The binder covers a patch of L-rhamnose mutarotase from Pedobacter that is made mostly of loops, bordered by short stretches of helix and strand. The patch mixes hydrophobic side chains, exposed backbone and a few charges. The starting design, a 79-residue minibinder, meets it with the first and third of its three helices.

Target: MERLAFKMTLLPGCAVAYKKRHEQIWPEISSLLKKTGVTDYSIYLDGQTDTLFATMKIADRRMLDALAGEKVMRQWWVYMSDIVLSNADGVPVLTDLTELFHLP

Starting binder: QSIKSLFAKVTEIIAKVREAEQNGYKGIEPALKELEEALKELKEAVSKSKSPQDKRAYEQLERVFERKEEEYEEFLKSQ

Structure prediction before any mutation:
Amino acid sequence: MERLAFKMTLLPGCAVAYKKRHEQIWPEISSLLKKTGVTDYSIYLDGQTDTLFATMKIADRRMLDALAGEKVMRQWWVYMSDIVLSNADGVPVLTDLTELFHLP
Amino acid sequence: QSIKSLFAKVTEIIAKVREAEQNGYKGIEPALKELEEALKELKEAVSKSKSPQDKRAYEQLERVFERKEEEYEEFLKSQ
């Protein structure tokens, strides 16, 4: 089981929309993330910098690579691309974070 | 009007465009025109900003708008 953390950038003024869309997450996305082995998935906002910090657990990080091939995952990313900084193909700009400490 | 409020305004208008898309494109032309005008206002505010992040965010929203226009043009051809 691996612990992962990433950061993303929220577009200015979009925090309320971001929260609402995740409260109404598509059931297909929720199911896909669970099928991929994602657990303990939380997203936090630093409102001063519009930085989103995501943490999760996954059995094998390589299973995240398969998400990019899933049609519904790409549709979700395009749907979110009006409020999250994204690459030209609609995939969010993600930056991996290094774990410096973990207290079990 | 702050640059953050201009970004939020664009996002709200994009939601109006999405509603029109879901309703058979009824009323989409005034919503697309409203979006274009809001993007022009945002572009001007971004041009005065030294923030590379604001510039990148604006360019992303411009591409969202272009995609919406293309989808509507495709719809019109199918009529």

Nothing here was tested at the bench: both the structures and the effects on binding come from a model. Each step mutates the current lead, initially the starting design, and is compared with it. Mutations carry forward only when a variant becomes the new lead.

What do T11E and A57V do together? Binder T11, on helix 1, only grazes target C14, R21, D82 and I83, while binder A57, on helix 3, brushes target L11 and P12.

Prediction: Binding weakens. E11 packs against target C14 and I83 and forms a salt bridge with R21, but also sits near the acidic D82. V57 reaches target L11 as binder L61 loses it. Repulsion from D82 may outweigh the new salt bridge, though either mutation could be responsible.

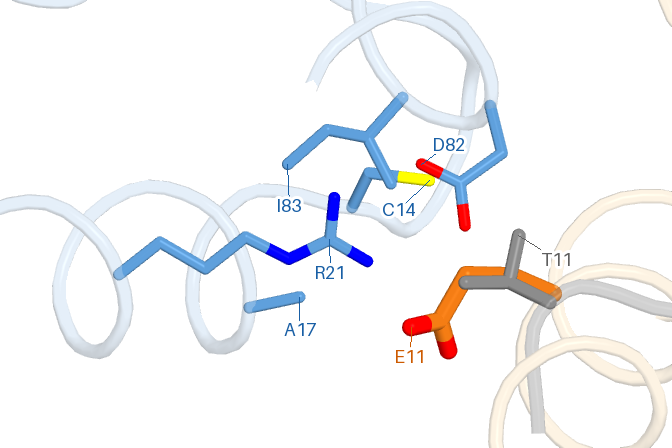
T11E beside target C14, R21, D82 and I83, with the old side chain gray, the new one orange and target residues blue. The close-ups each come from a single predicted structure, whose polar contacts are dashed; only those that persist from model to model count as bonds in the text.

How does the binder take K4R, Q60R and L61G? Its K4 rests on target P12 and pairs with D50. Its Q60 hydrogen-bonds to the backbone of target S81, V84 and S86 and packs on L85 and S86, and its L61 lies against target L11 and D82.

Prediction: A large loss, with no reliable pose. Arginine probably cannot reproduce the fit of glutamine's amide to the target backbone, and glycine removes packing while making a helix floppier.

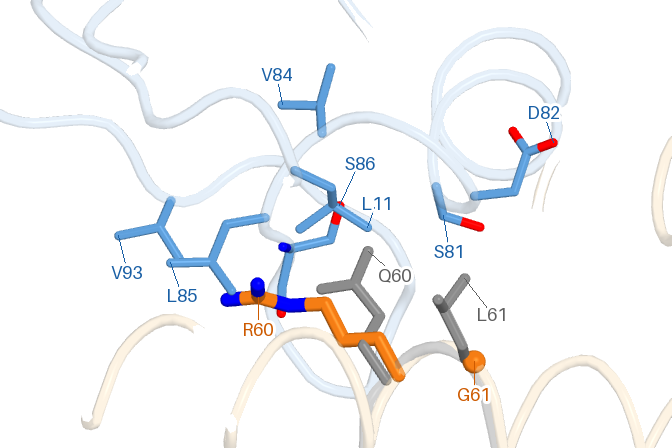
Q60R and L61G laid onto the earlier pose, near target L11, S81, D82 and V84 to S86.

What about R18G, R56E and R63K? Binder R18 forms a salt bridge with target D82, packs on Y79 and hydrogen-bonds to its backbone, all close to the positive R21. Binder R56 leans on target L85, and binder R63 has no lasting contact.

Prediction: The variant ranks far lower and cannot be placed with confidence. Glycine has no side chain to do any of R18's jobs, but the charge reversal at 56 may matter too.

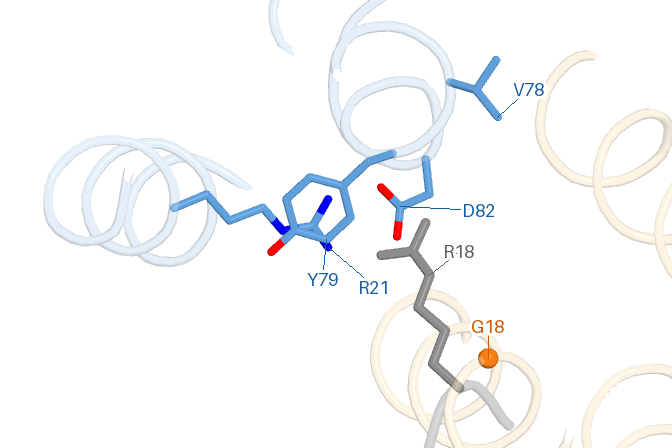
R18G with target R21, V78, Y79 and D82.

Next, what comes of R18D, L61M and R63Y? These replace the binder's arginine by target Y79 and D82, its leucine on target L11 and D82, and its unengaged R63.

Prediction: Binding is much weaker, and the pose is uncertain. An aspartate at 18 would face target D82 with the same charge, a plausible cause that cannot be separated from the other two mutations.

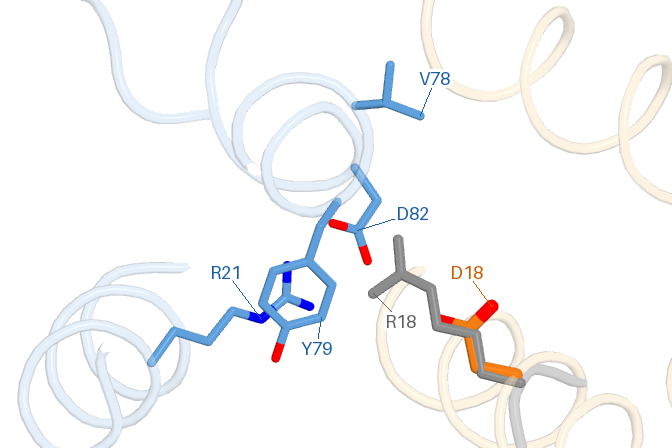
R18D laid onto the earlier pose, among target R21, V78, Y79 and D82.

How do K4H and I14L fare? Binder K4 touches target P12 and D50, and binder I14 packs against target D82.

Prediction: The pair destabilizes the complex. H4 stays on target P12 and L14 on target D82, but the salt bridge to D50 disappears. Histidine is shorter than lysine and mostly neutral, which may explain the drop.

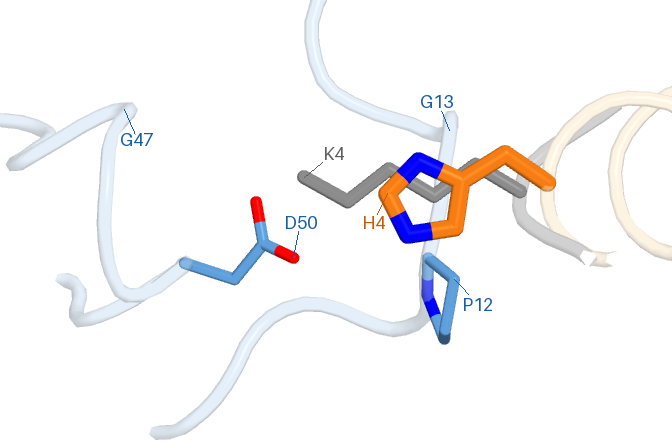
K4H near target P12, G13, G47 and D50.

What happens with F7I, R56E and L61F? Binder F7 covers target P12, R56 lies on target L85, and L61 meets target L11 and D82.

Prediction: The design falls far down the ranking, with no dependable pose. Removing a ring from the proline, adding one where leucine fitted and reversing a charge could each contribute.

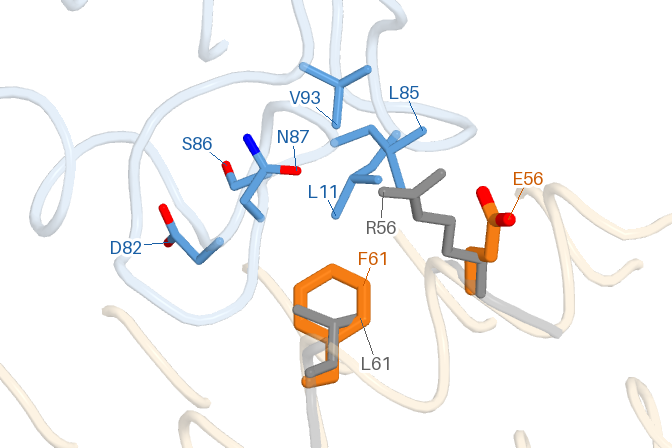
L61F and R56E laid onto the earlier pose, near target L11, D82, L85 and S86.

Where do R18Y, R63I and V64Q lead? Binder R18 engages target Y79 and D82, R63 has no steady partner, and V64 just skims target S81.

Prediction: To much weaker binding and an unresolved pose. Tyrosine cannot form the salt bridge with target D82, although the two helix 3 mutations may share the blame.

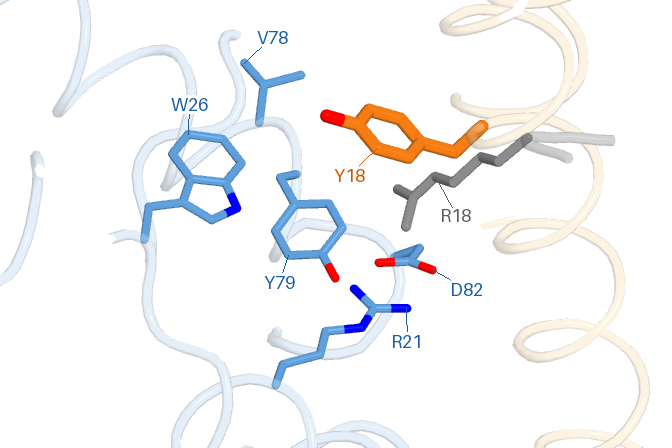
R18Y with target R21, W26, V78, Y79 and D82.

And if R18Y comes with I14P and R56K? Besides R18's contacts with target Y79 and D82, this involves binder I14 on target D82 and binder R56 on target L85.

Prediction: The complex is greatly destabilized, and no convincing pose emerges. Proline lacks the backbone NH that a helix needs, so it may distort helix 1. That makes this a poor test of the tyrosine.

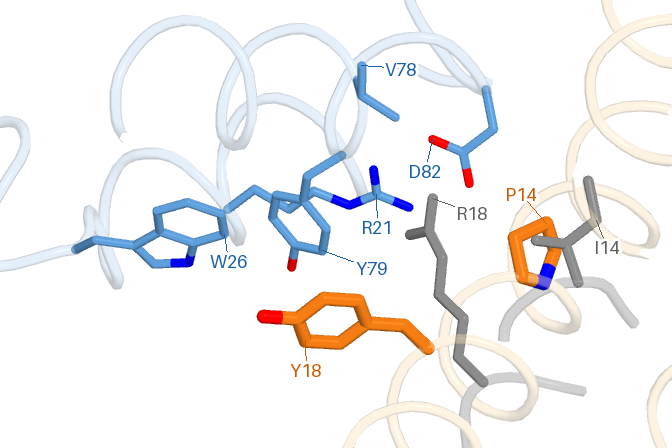
R18Y and I14P near target R21, W26, V78, Y79 and D82.

What is the effect of V17I with R18H? Binder V17 makes no regular contact, while its neighbor R18 sits between target R21, Y79 and D82.

Prediction: Binding is about the same, and the starting design remains the lead. I17 stays out of contact. H18 packs on target Y79 but loses the backbone hydrogen bond and the salt bridge, while binder V64 settles onto target D82. That packing, and relief from target R21's like charge, may offset the losses.

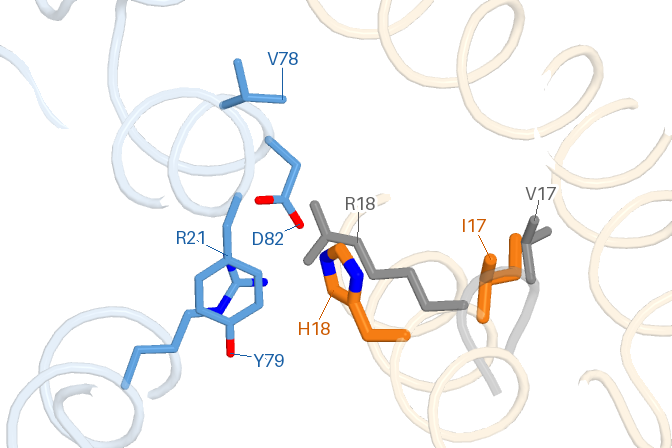
R18H and V17I near target R21, V78, Y79 and D82.

What does A57M do alone? The binder's small alanine hardly reaches target L11 and P12.

Prediction: It strengthens binding and becomes the current lead. M57 packs on target L11. Binder T11 now also packs on that leucine and hydrogen-bonds to the backbone of target P12, and binder R63 reaches target A88, though binder L61 leaves D82. A long, flexible hydrophobic side chain seems to fill space that alanine left empty. Valine also reached L11, but its effect was entangled with T11E.

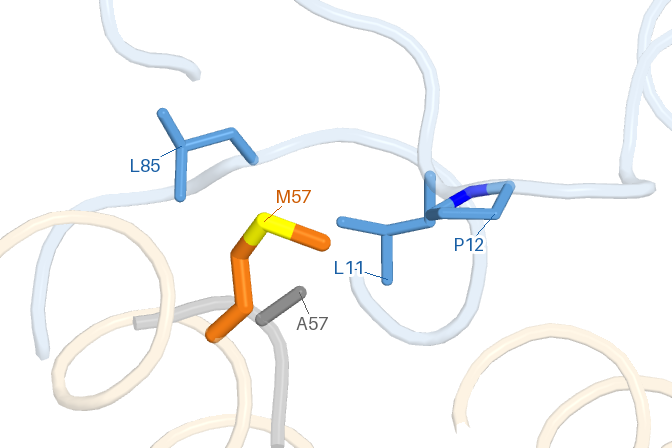
A57M beside target L11, P12 and L85.

How does this lead respond to Q60N and V64L? Binder Q60 holds the backbone of target S81, V84 and S86, and binder V64 now packs on target D82.

Prediction: With a large loss and no trustworthy pose. Asparagine keeps the amide but is one carbon shorter, so it may fall short of the backbone. The larger leucine could also crowd target D82.

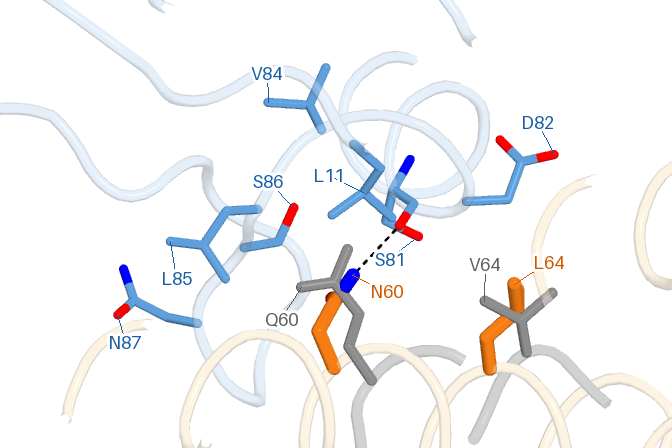
Q60N and V64L near target L11, S81, D82 and V84 to N87.

Does E70R matter? Binder E70 sits on helix 3 without a steady target contact.

Prediction: Binding is essentially unchanged, and the mutation is not kept. R70 finds no partner either, so the reversed charge probably has little to act on.

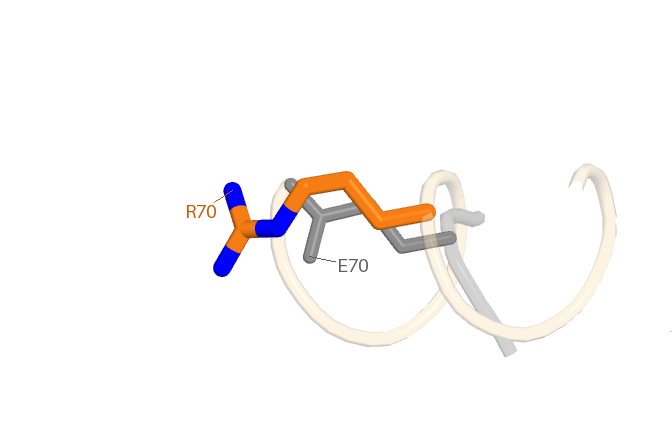
E70R, with no target residue close enough to draw.

What follows from I14L, L61F and V64M? Binder I14 and V64 both rest on target D82, and binder L61 on target L11.

Prediction: Binding weakens sharply. F61 and M64 keep their predecessors' partners and binder M57 gains target L85, but L14 loses D82 and binder T11 comes off target L11. The bulkier helix 3 side chains may nudge helix 1 away.

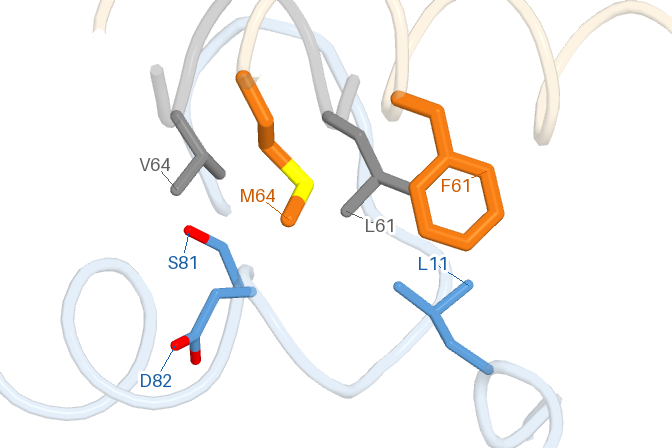
V64M and L61F against target L11, S81 and D82.

What about I14V and R67K? Binder I14 packs on target D82, and binder R67 on target V78.

Prediction: The pair ranks higher and joins A57M in the current lead. V14 only brushes target D82, and K67 has no steady contact. The contacts do not explain this gain, and neither mutation can be credited alone.

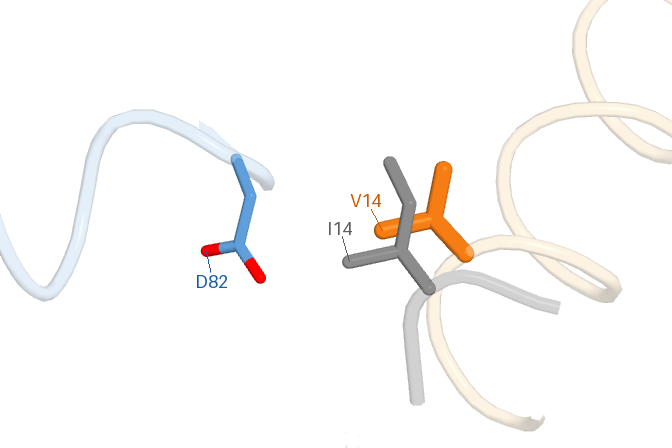
I14V next to target D82.

How do K4R, G24N and P30G play out? Binder K4 lies on target P12 and pairs with D50. Binder G24, in a loop, and P30, in helix 2, make no regular target contact.

Prediction: A gain, and all three are carried forward. R4 keeps both of lysine's partners, while N24 and G30 stay off the target. Arginine's broad charged group may suit D50, or the other mutations may act through the binder's fold. The earlier collapse involving K4R now looks more likely to have come from Q60R or L61G.

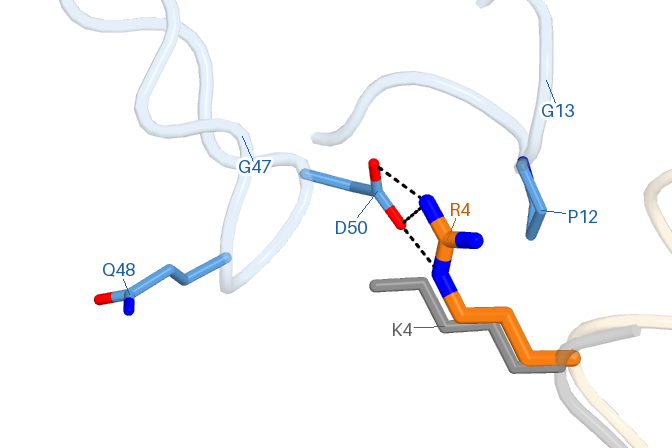
K4R with target P12, G13, G47, Q48 and D50.

What do R4E, A15D and K43E bring? Binder R4 contacts target P12 and D50, whereas binder A15 and K43 have no steady partners.

Prediction: Weaker binding. E4 packs on target P12 and G13 but gives up the salt bridge, D15 pairs with target R21 while sitting near D82, and E43 stays out of contact. Binder T11 trades target L11 and P12 for I83, and binder A8 leaves P12. Helix 1 appears to shift, and new contacts from binder V14 to target D82 and binder R18 to target Y79 seem not to compensate.

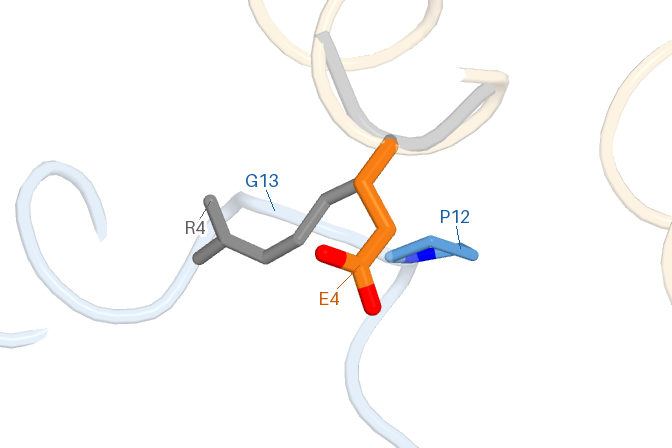
R4E near target P12 and G13, with the old binder laid onto the new pose.

What does R18H do by itself? In the current lead, binder R18 forms its salt bridge with target D82 near R21, without steady contact with Y79.

Prediction: It ranks lower. H18 hydrogen-bonds to target D82, probably a poorer substitute for a charged pair. The same mutation was neutral alongside V17I, when histidine packed on target Y79, so its cost seems to depend on context.

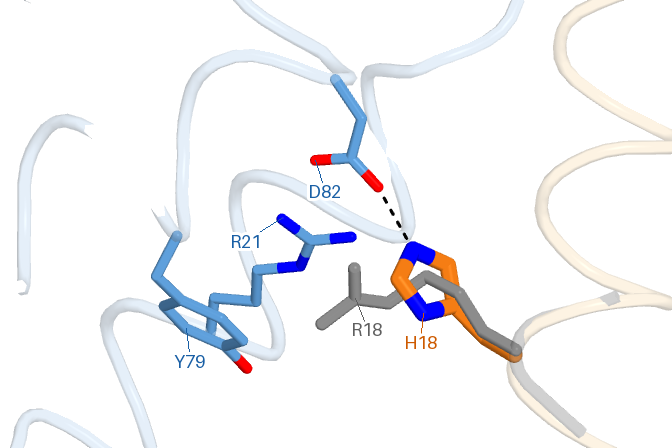
R18H among target R21, Y79 and D82.

What if R4E, A15D and R18H are combined? Binder R4 and R18 pair with target D50 and D82 respectively, R4 also touches target P12, and binder A15 is unengaged.

Prediction: The combination weakens binding. E4 stays on target P12, H18 packs on target Y79, and D15 again meets both target R21 and D82. Binder T11 once more swaps target L11 and P12 for I83. A new salt bridge to R21 apparently does not make up for the ones lost.

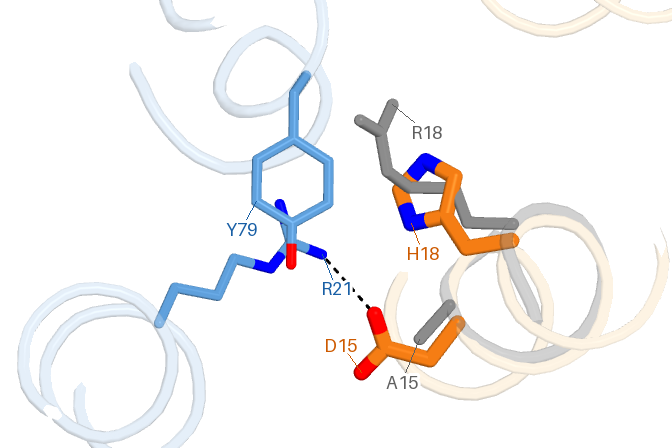
R18H and A15D near target R21 and Y79, with the old binder laid onto the new pose.

The best design overall carries K4R, I14V, G24N, P30G, A57M and R67K. It ranks far above the start, and its predicted interface is confident.

Final binder: QSIRSLFAKVTEIVAKVREAEQNNYKGIEGALKELEEALKELKEAVSKSKSPQDKRMYEQLERVFEKKEEEYEEFLKSQ

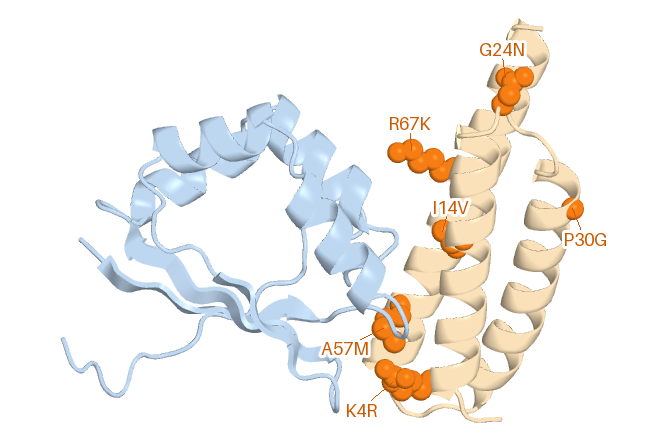
The whole final complex, with the target pale blue, the binder pale orange and the side chains that differ from the start as orange spheres.

So what does this target want? The predictions favor hydrophobic cover for its L11, P12 and L85. Methionine at binder position 57, the only gain traced to a single mutation, spans both leucines in the final design, helped by binder L61 on L11 and Q53 on L85. Binder F7 and A8 cover the proline, and binder T11 packs on target L11 and C14 while hydrogen-bonding to P12's backbone.

They also favor glutamine at binder position 60, reaching the backbone of target S81, V84 and S86, and positive side chains at binder positions 4 and 18, facing target D50 and D82. Around D82, valines at binder positions 14 and 64 suffice, and binder R63 rests on target A88.

The mutations to avoid were mostly seen in combination, so their individual costs are uncertain. The predictions disfavor replacing Q60, adding bulk at binder positions 61 and 64, putting proline or glycine into the contacting helices, and placing acids at binder positions 4, 11, 15 or 18, even where an acid can reach target R21.